# Designing an antibody Fv against a HipA N-terminal domain protein

The target was a HipA N-terminal domain-containing protein from Actinomycetes, and the sequence used may be just one domain of it. The site spanned strands, helices and adjoining loops. Nothing here was measured: all structures and binding effects were computational predictions.

Target sequence: MTDLEALRRVRGADVYKAGCLAASITRAKGGGTEFAYLPGYSGDPVASTLPVDAAPVISASGSVPAFFAGLLPEGHRLTVLRRAVKTSVNDELSLLLAVGADAPGDVQVYPSADSS

Starting Fv: VH: DVQLQESGPSLVKPSQTLSLTCSVTGDFLLVDPKSWIRKFPGNRLEYMGFVRKSGSTKYNPSLKSRISITRDTSKNQYYLDLNSVTTEDTATYYCANFPYIYWGQGTLVTVSA VL: DIVLTQSPATLSVTPGNSVSLSCRASQSVEPNLHWYQQKSHESPRLLIKYVSKLLSGIPSRFSGSGSGTDFTLSINSVETEDFGMYFCQQEYGGRYTFGGGTKLEIK

A model of the two together, with the target as the first chain:
């Protein structure tokens, strides 16, 4: 139970495409996030809306890019998830980390190795 | 803090099944898959596979016919079964989070008649 | 499988000197190349991910560089605590392999 609460302290996420580390999502100033492909990444795009050669995507406070927001549960399941993570503010990155390792398809999201 | 500890027999006879347990404490990120990796004499490391929280697995193709990785989330335990072992399976076995940030201390398993 | 070849197999160095450890891949794995340290009687420890990103808590004397198939771990001014094994690891295409290791030992 408290395990999911710790996701609020995670600074970033590793984004895998087809089993290959492709990109990162990090917390940005102002409470938002930044999605960026790793330098030198030459595999398939994570999503059609996130082309490999695009500039980093900055999302507003509490948000992740729409593709990743679409991986989150909806309705009652989202409410249950928010309670389990114990977030009182919009924090889509923490919610994404709670479900992203088991996301269906070929994109998974894991907590970054850079802890604390 | 995350702690992983491997346990199981240190000696296994050829043709038997090697069975190991990884006990996890302090893992605040239960969402991470748990992996098994082994280190052979001579320092070669080999990824064996991992199991996700859901129970789904990914195995090294070279082991796929002999390997089973499972978990019991109520006990925070993760299990390795390697069938039909030979002396070539003698190694130190580690469990680790994926992607391989936190590792157990390892357990040496010798396969010998 | 992608083969990672580390050289030299053993590197002897006097503390205070700088060293470079090589990892060569049989095909391009950039940026999916990581470096681990394993000291005697310890578990492996991740030092650098994505070729060059140093993990929190790792001393700044460690750095990584390289591209394509050729990668280098550099240690500026080796300290006595740095002796041990160093492994590179790749994850390109969802296939996870390790190099054979370089042993860093006192000269």
């Amino acid at each position: 139970m408290t395990d999911l609460e710790a996701l609020r302290r995670v600074r970033g996420a590793d984004v895998y495409k087809a089993g290959c580390l492709a990109a990162s999502i990090t917390r940005a100033k102002g409470g938002g996030t930044e999605f960026a492909y790793l330098p030198g990444y030459s595999g398939d795009p994570v999503a059609s809306t996130l082309p490999v050669d695009a500039a980093p995507v900055i999302s507003a406070s509490g948000s992740v890019p729409a593709f990743f927001a679409g991986l989150l549960p909806e309705g009652h399941r989202l409410t249950v998830l928010r309670r389990a993570v114990k977030t009182s503010v919009n924090d889509e990155l923490s919610l994404l980390l709670a479900v992203g390792a088991d996301a269906p398809g070929d994109v998974q999201v894991y907590p970054s190795a850079d802890s604390s | 803090d995350v702690q992983l500890q491997e346990s199981g027999p240190s000696l296994v006879k050829p043709s038997q099944t090697l069975s190991l347990t990884c006990s996890v404490t302090g893992d605040f990120l239960l969402v991470d898959p748990k992996s098994w990796i082994r280190k052979f004499p001579g320092n070669r490391l080999e990824y064996m596979g991992f199991v996700r929280k859901s129970g789904s697995t990914k195995y090294n193709p070279s082991l796929k016919s002999r390997i089973s990785i499972t978990r019991d989330t109520s006990k925070n335990q993760y299990y390795l079964d390697l069938n039909s072992v030979t002396t070539e399976d003698t190694a130190t076995y580690y469990c680790a989070n994926f992607p391989y940030i936190y590792w157990g201390q390892g357990t040496l398993v010798t396969v010998s008649a | 499988d992608i083969v990672l070849t580390q050289s030299p197999a053993t590197l002897s160095v006097t503390p205070g000197n700088s060293v470079s450890l090589s990892c060569r891949a049989s095909q391009s794995v950039e940026p999916n190349l990581h470096w681990y340290q394993q000291k005697s009687h310890e578990s492996p420890r991740l030092l650098i991910k994505y070729v060059s990103k140093l993990l929190s808590g790792i001393p700044s004397r460690f750095s990584g560089s390289g591209s394509g198939t050729d990668f280098t771990l550099s240690i500026n001014s080796v300290e006595t605590e740095d002796f041990g094994m160093y492994f590179c690891q790749q994850e390109y295409g969802g296939r996870y392999t390790f190099g054979g290791g370089t042993k860093l030992e006192i000269k």

Binder residues carry H: for the heavy chain or L: for the light chain, and target residues have no prefix. Numbering is sequential along each chain, not by an antibody scheme. Each trial was made on the running best, initially the starting Fv, and compared with it.

## Trial 1: H:Phe28Tyr and H:Ser54Phe

With H:Phe28Tyr and H:Ser54Phe, predicted binding went down sharply. H:Phe28 in CDR-H1 had rested against Ala6, and H:Ser54 in CDR-H2 had hydrogen-bonded to Asp102. The variant could not be placed reliably on the target. Phenylalanine has no hydroxyl to offer a carboxylate, which may have mattered, but neither change was tested alone. The pair was dropped.

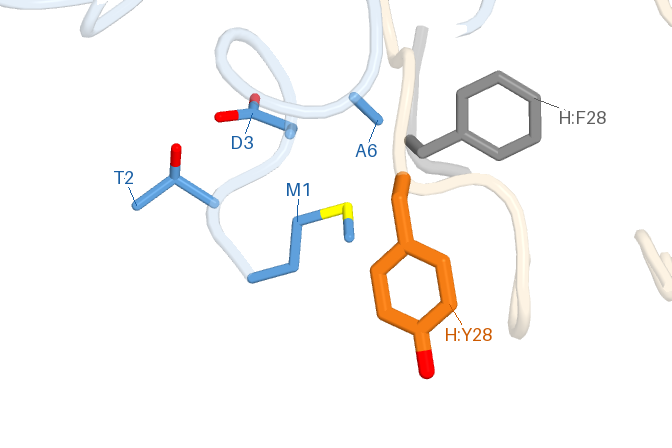
H:Phe28Tyr near Asp3 and Ala6, with the old side chain gray, the new one orange and target residues blue. Throughout, dashed lines are the polar contacts of just the one model drawn; the description keeps to bonds found in a majority of the models.

## Trial 2: L:Glu91Gln and L:Gly93Lys

Together, L:Glu91Gln and L:Gly93Lys made the Fv bind much worse in the prediction. In CDR-L3, L:Glu91 had hydrogen-bonded to Tyr16, while L:Gly93 only grazed Ala18 and Cys20. No dependable complex emerged. An amide accepts a tyrosine's hydrogen bond less strongly than a carboxylate does, one possible reason for the loss. Neither change was kept.

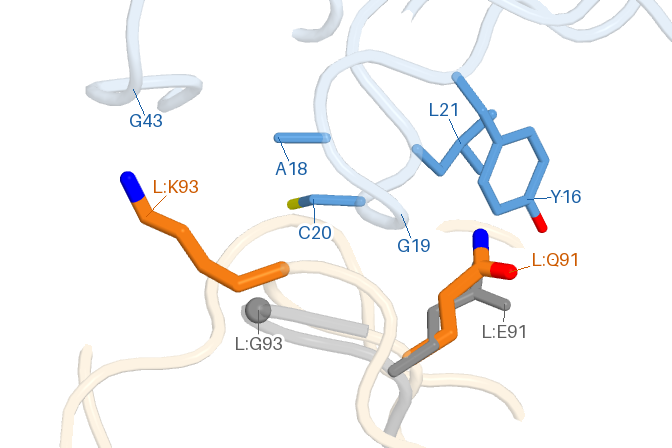
L:Glu91Gln and L:Gly93Lys, laid onto the earlier design's pose, near Tyr16, Ala18, Gly19 and Cys20.

## Trial 3: L:Asn32Tyr

By the model's reckoning, the L:Asn32Tyr variant was a far weaker binder than the running best. L:Asn32 in CDR-L1 had lain against Cys20 and Leu21 and hydrogen-bonded to the Leu21 backbone. With tyrosine, the binding arrangement became uncertain. A bulky, rigid ring probably could not reproduce the amide's close approach to the strand, and the change was discarded.

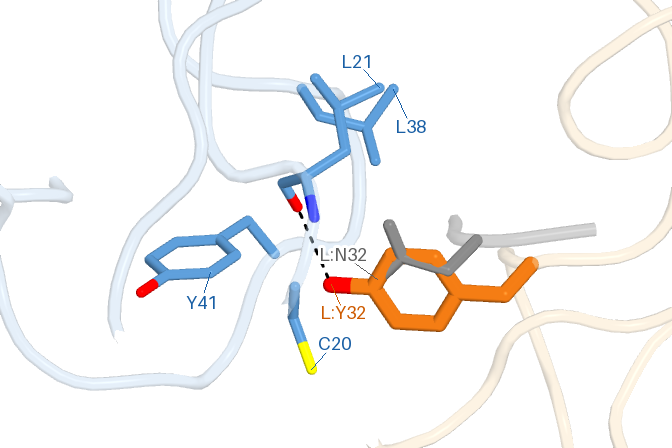
L:Asn32Tyr beside Cys20, Leu21, Leu38 and Tyr41.

## Trial 4: H:Phe28Asn and H:Arg52Trp

Under H:Phe28Asn and H:Arg52Trp, the predicted interface became much weaker. H:Phe28 had touched Ala6, and H:Arg52 in CDR-H2 had lain along Asp102 and Gln108. The variant found no convincing position. Losing either a nonpolar ring by the helix or a positive charge by the aspartate could have been responsible. Both changes were dropped.

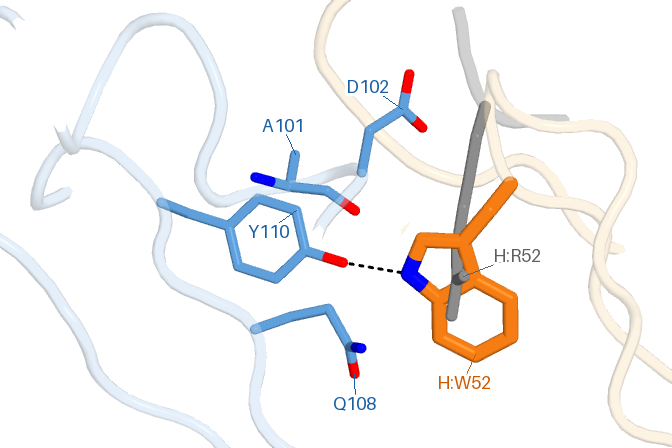
H:Arg52Trp near Ala101, Asp102, Gln108 and Tyr110.

## Trial 5: H:Asp27Glu, H:Leu29Thr and H:Ile101Leu

Next to the running best, the variant with H:Asp27Glu, H:Leu29Thr and H:Ile101Leu was predicted to bind far worse. In CDR-H1, H:Asp27 had skimmed Asp3 and H:Leu29 had contacted Pro111, while H:Ile101 in CDR-H3 had met Ala113. The new complex was too uncertain to read. Threonine offers a proline less nonpolar surface than leucine does, but the three effects could not be separated. None of the changes was retained.

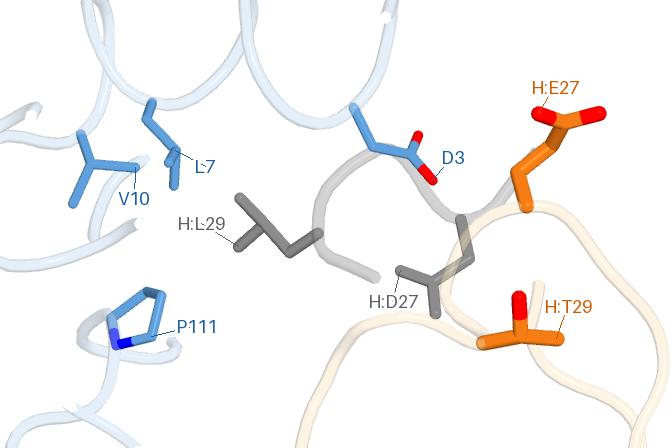
H:Asp27Glu and H:Leu29Thr near Asp3, Leu7, Val10 and Pro111.

## Trial 6: L:Asn32Gln

For the L:Asn32Gln variant, the modelled interface bound better. Glutamine kept asparagine's contacts with Cys20 and Leu21, including the backbone hydrogen bond, and also bonded to the Gly19 backbone. The extra methylene apparently extended the amide's reach without the bulk of tyrosine.

Nearby, L:Tyr50 left Leu38, met Asp14 and hydrogen-bonded to Tyr16, and L:Gly93 formed a backbone-to-backbone bond with Gly19. L:Lys49 lost its salt bridge to Asp14, and L:Pro31 lost touch with Tyr41. This variant became the running best.

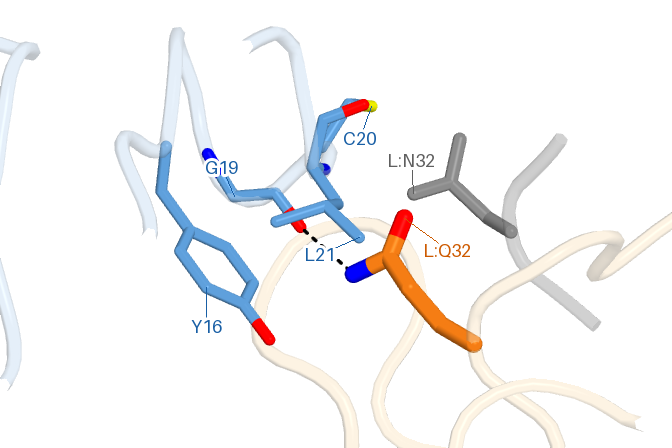
L:Asn32Gln beside Tyr16, Gly19, Cys20 and Leu21.

## Trial 7: H:Phe28Tyr and H:Arg52Lys

With H:Phe28Tyr and H:Arg52Lys, predicted binding went up. H:Phe28 had by now been lying against Ala6, Leu7 and Val10, whereas tyrosine made no consistent target contact. Lysine, like arginine, hydrogen-bonded to the Ala101 backbone and held a positive side chain against Asp102. These contacts did not explain the gain, and both changes were carried forward. The result cast suspicion on H:Ser54Phe in trial 1, although the background had differed.

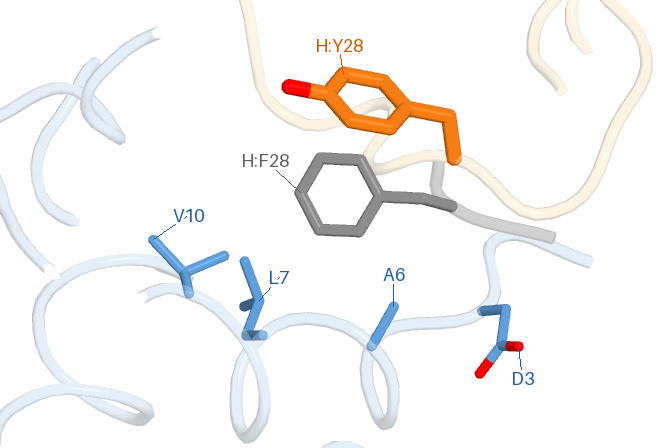
H:Phe28Tyr near Asp3, Ala6, Leu7 and Val10.

## Trial 8: L:Lys49His and L:Ser56Asn

The changes L:Lys49His and L:Ser56Asn made the Fv a much poorer predicted binder. L:Lys49, a framework residue, had touched Ala113 and hydrogen-bonded to its backbone. L:Ser56 in CDR-L2 had only brushed Asp114 and Ser116. The model could not settle on a complex. Histidine, shorter and mostly uncharged, may have been unable to stand in for lysine. The pair was set aside.

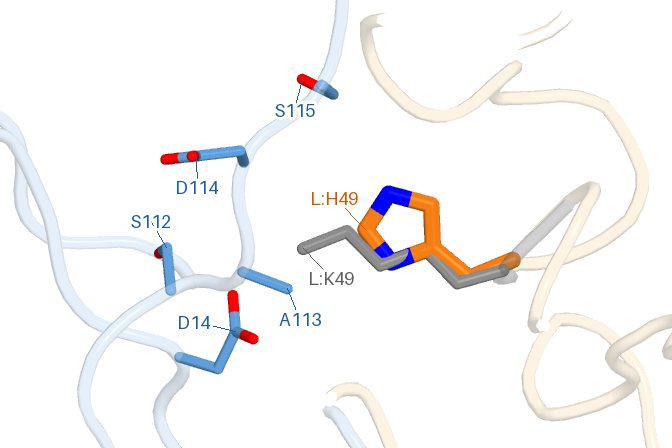
L:Lys49His, laid onto the earlier design's pose, near Asp14, Ser112, Ala113 and Asp114.

## Trial 9: L:Ser56Ala

The model rated the L:Ser56Ala variant about as good a binder as the running best. Alanine made the same glancing contact with Asp114 and Ser116 as serine had, so the hydroxyl seemed to contribute little at this edge of the site. The running best kept its serine.

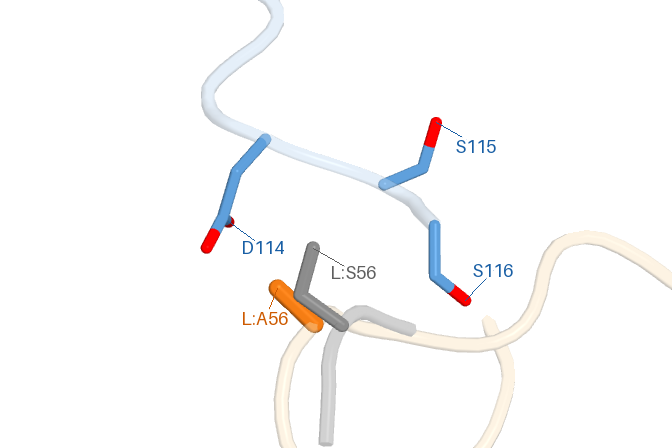
L:Ser56Ala beside Asp114, Ser115 and Ser116.

## Trial 10: H:Val31Glu and H:Asp32Ala

Under H:Val31Glu and H:Asp32Ala, the computed interface weakened greatly. In CDR-H1, H:Val31 had sat in light contact with Leu4, Leu97, Ala98 and Ala101, and H:Asp32 had lain against Pro111. The variant had no trustworthy placement. A carboxylate among those nonpolar residues would plausibly be costly, and alanine may also have covered less of the proline. Neither change was kept.

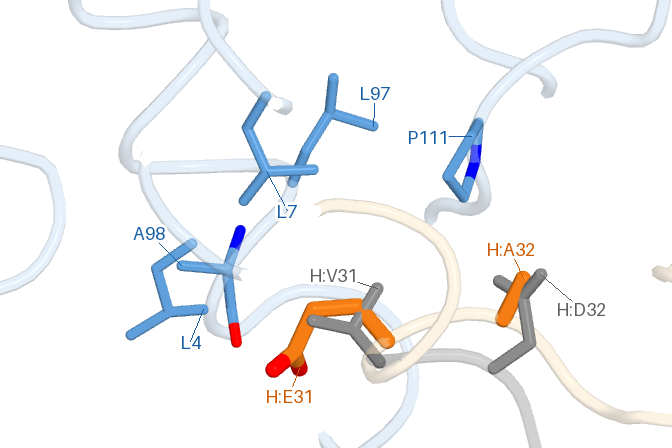
H:Val31Glu and H:Asp32Ala near Leu4, Leu7, Leu97, Ala98 and Pro111.

## Trial 11: L:Gly93Ser and L:Gly94Leu

Compared with the running best, the variant with L:Gly93Ser and L:Gly94Leu was expected to bind far worse. L:Gly93 had made the backbone bond with Gly19, which its CDR-L3 neighbour L:Gly94 lightly touched. Neither replacement stayed in contact with the target, and H:Leu30 also lost Thr2. This particular pair may have reshaped the loop and drawn it away from Gly19. It was dropped.

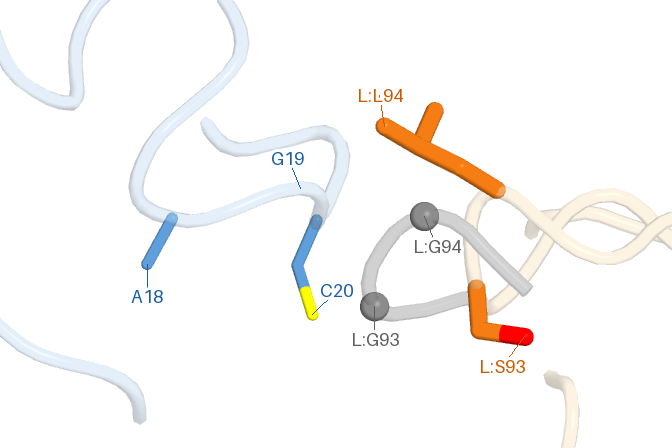
L:Gly93Ser and L:Gly94Leu near Ala18, Gly19 and Cys20.

## Trial 12: H:Val31Trp and H:Pro99Gln

For the variant with H:Val31Trp and H:Pro99Gln, predicted binding was much worse. H:Val31 had loosely faced the patch around Leu97 and Ala98, and H:Pro99 in CDR-H3 had grazed Ala113. No reliable bound structure resulted. Tryptophan may have been too large for the patch, or losing proline may have loosened the loop. Both changes were discarded.

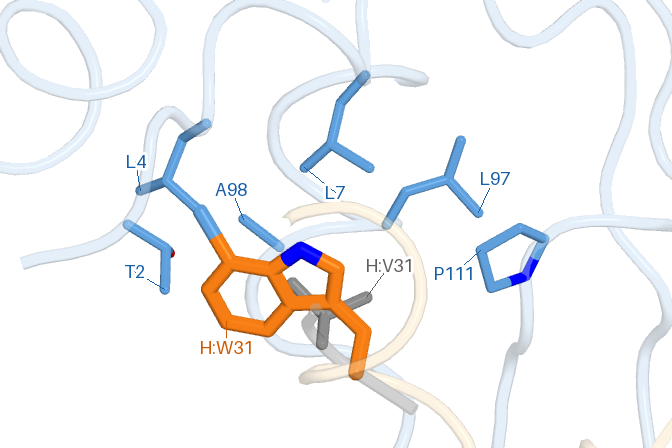
H:Val31Trp near Leu4, Leu7, Leu97, Ala98 and Pro111.

## Trial 13: L:Lys49Ile

With L:Lys49Ile, predicted binding fell steeply. Lysine had hydrogen-bonded to the Ala113 backbone, which an isoleucine side chain cannot do, and the variant's position on the target was unresolved. Consistent with trial 8, this single change suggested that a long, positive donor suited the spot near Asp14 and Asp114. The lysine stayed.

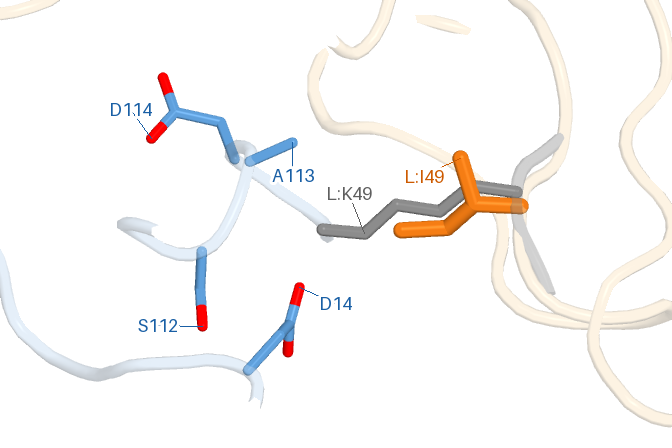
L:Lys49Ile, laid onto the earlier design's pose, near Asp14, Ser112, Ala113 and Asp114.

## Trial 14: L:Pro31Leu

L:Pro31Leu left the Fv binding about the same in the prediction. Proline in CDR-L1 had skimmed Leu21 and Leu38, while leucine rested against Gly40. L:Lys49 regained its salt bridge to Asp14, and L:Tyr50 returned to Leu38. However, the hydrogen bonds from L:Gln32 to Gly19 and from L:Tyr50 to Asp14 disappeared, H:Leu30 left Thr2, and H:Asp27 approached the like-charged Asp3. Gains and losses seemed to cancel, and the change was not adopted.

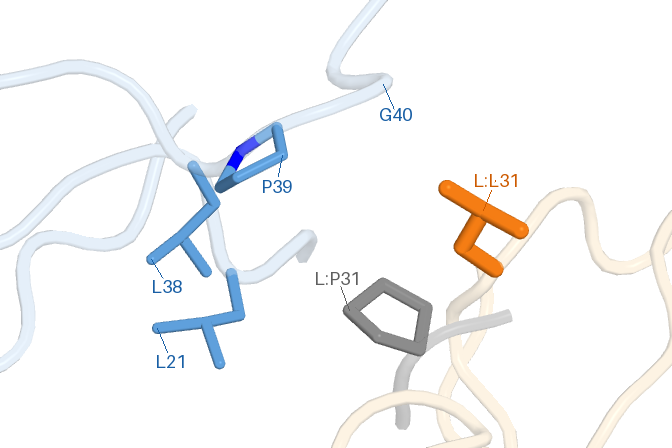
L:Pro31Leu beside Leu21, Leu38, Pro39 and Gly40.

## Trial 15: H:Phe98Trp

By the model's estimate, the H:Phe98Trp variant was a much weaker binder than the running best. H:Phe98 in CDR-H3 had lain against Tyr110, and with tryptophan no credible complex formed. Since both residues are aromatic, the larger ring system probably did not fit. Phenylalanine was retained.

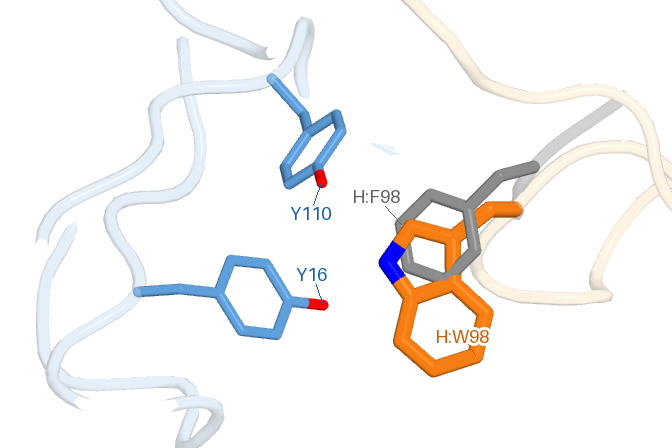
H:Phe98Trp beside Tyr16 and Tyr110.

## Trial 16: H:Asp32Leu, L:Gly93Lys and L:Gly94Asn

Under H:Asp32Leu, L:Gly93Lys and L:Gly94Asn, the predicted interface became stronger. H:Leu32 kept aspartate's contact with Pro111 and added Tyr110, which H:Pro33 gave up. A nonpolar side chain plausibly suited those rings better than a charged one. L:Lys93 preserved the backbone bond with Gly19 and added contact with Cys20, while L:Asn94 only brushed Ala18 and Gly19.

No single change could be credited, and all three were kept. The glycines were therefore replaceable, and L:Glu91Gln became the likelier cause of the loss in trial 2, though that remained unproven.

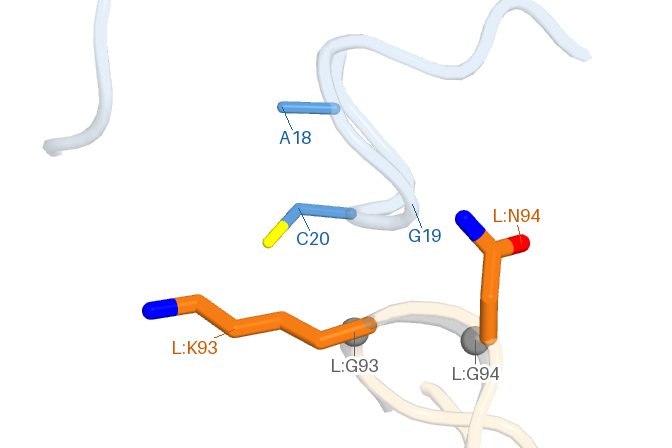
L:Gly93Lys and L:Gly94Asn near Ala18, Gly19 and Cys20.

## The resulting design

The overall best came from trial 16 and carried H:Phe28Tyr, H:Asp32Leu, H:Arg52Lys, L:Asn32Gln, L:Gly93Lys and L:Gly94Asn. It was predicted to bind far better than the starting Fv, with a confidently modelled interface. In this complex, H:Tyr28 did contact the target, at Ala6, Leu7, Val10 and Pro111.

Final Fv: VH: DVQLQESGPSLVKPSQTLSLTCSVTGDYLLVLPKSWIRKFPGNRLEYMGFVKKSGSTKYNPSLKSRISITRDTSKNQYYLDLNSVTTEDTATYYCANFPYIYWGQGTLVTVSA VL: DIVLTQSPATLSVTPGNSVSLSCRASQSVEPQLHWYQQKSHESPRLLIKYVSKLLSGIPSRFSGSGSGTDFTLSINSVETEDFGMYFCQQEYKNRYTFGGGTKLEIK

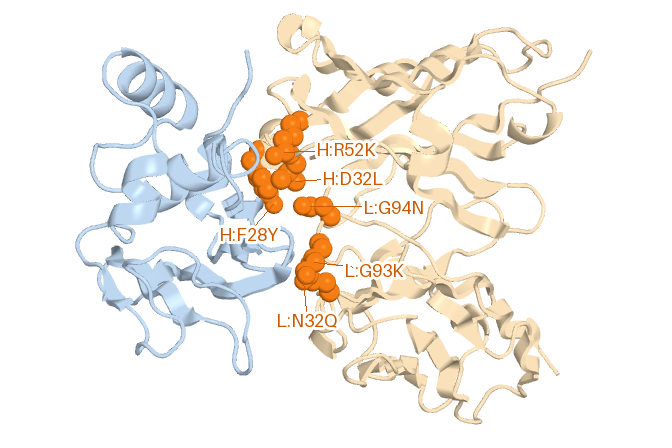
The whole final complex, with the target pale blue, the binder pale orange and the side chains that differ from the start as orange spheres.

## What the target wants from a binder

On the light chain, the predictions favored hydrogen bonds to the target's exposed backbone. The clearest evidence was for a long, slim amide at L:32, reaching Gly19 and Leu21, and for lysine at L:49, bonding to Ser112 and Ala113. The favored design also kept the L:93 backbone paired with Gly19, L:Glu91 bonded to Tyr16, and L:Tyr50 bonded to Tyr16 and Asp14.

On the heavy chain, they favored moderately sized nonpolar side chains: H:Phe98 at Tyr110, H:Leu32 at Tyr110 and Pro111, and H:Val31 at Ala98, with an aromatic ring at H:28 by Ala6 and Leu7. Asp102 was met by a positive residue at H:52 and a small hydroxyl at H:54. Apart from H:Phe98, these preferences rested on combined changes and were less certain.

The predictions argued against tyrosine at L:32, isoleucine at L:49 and tryptophan at H:98, and more tentatively against charge or bulk at H:31 and aromatic rings at H:52 or H:54. At the rim, leucine at L:31 and alanine at L:56 were tolerated but brought no predicted gain.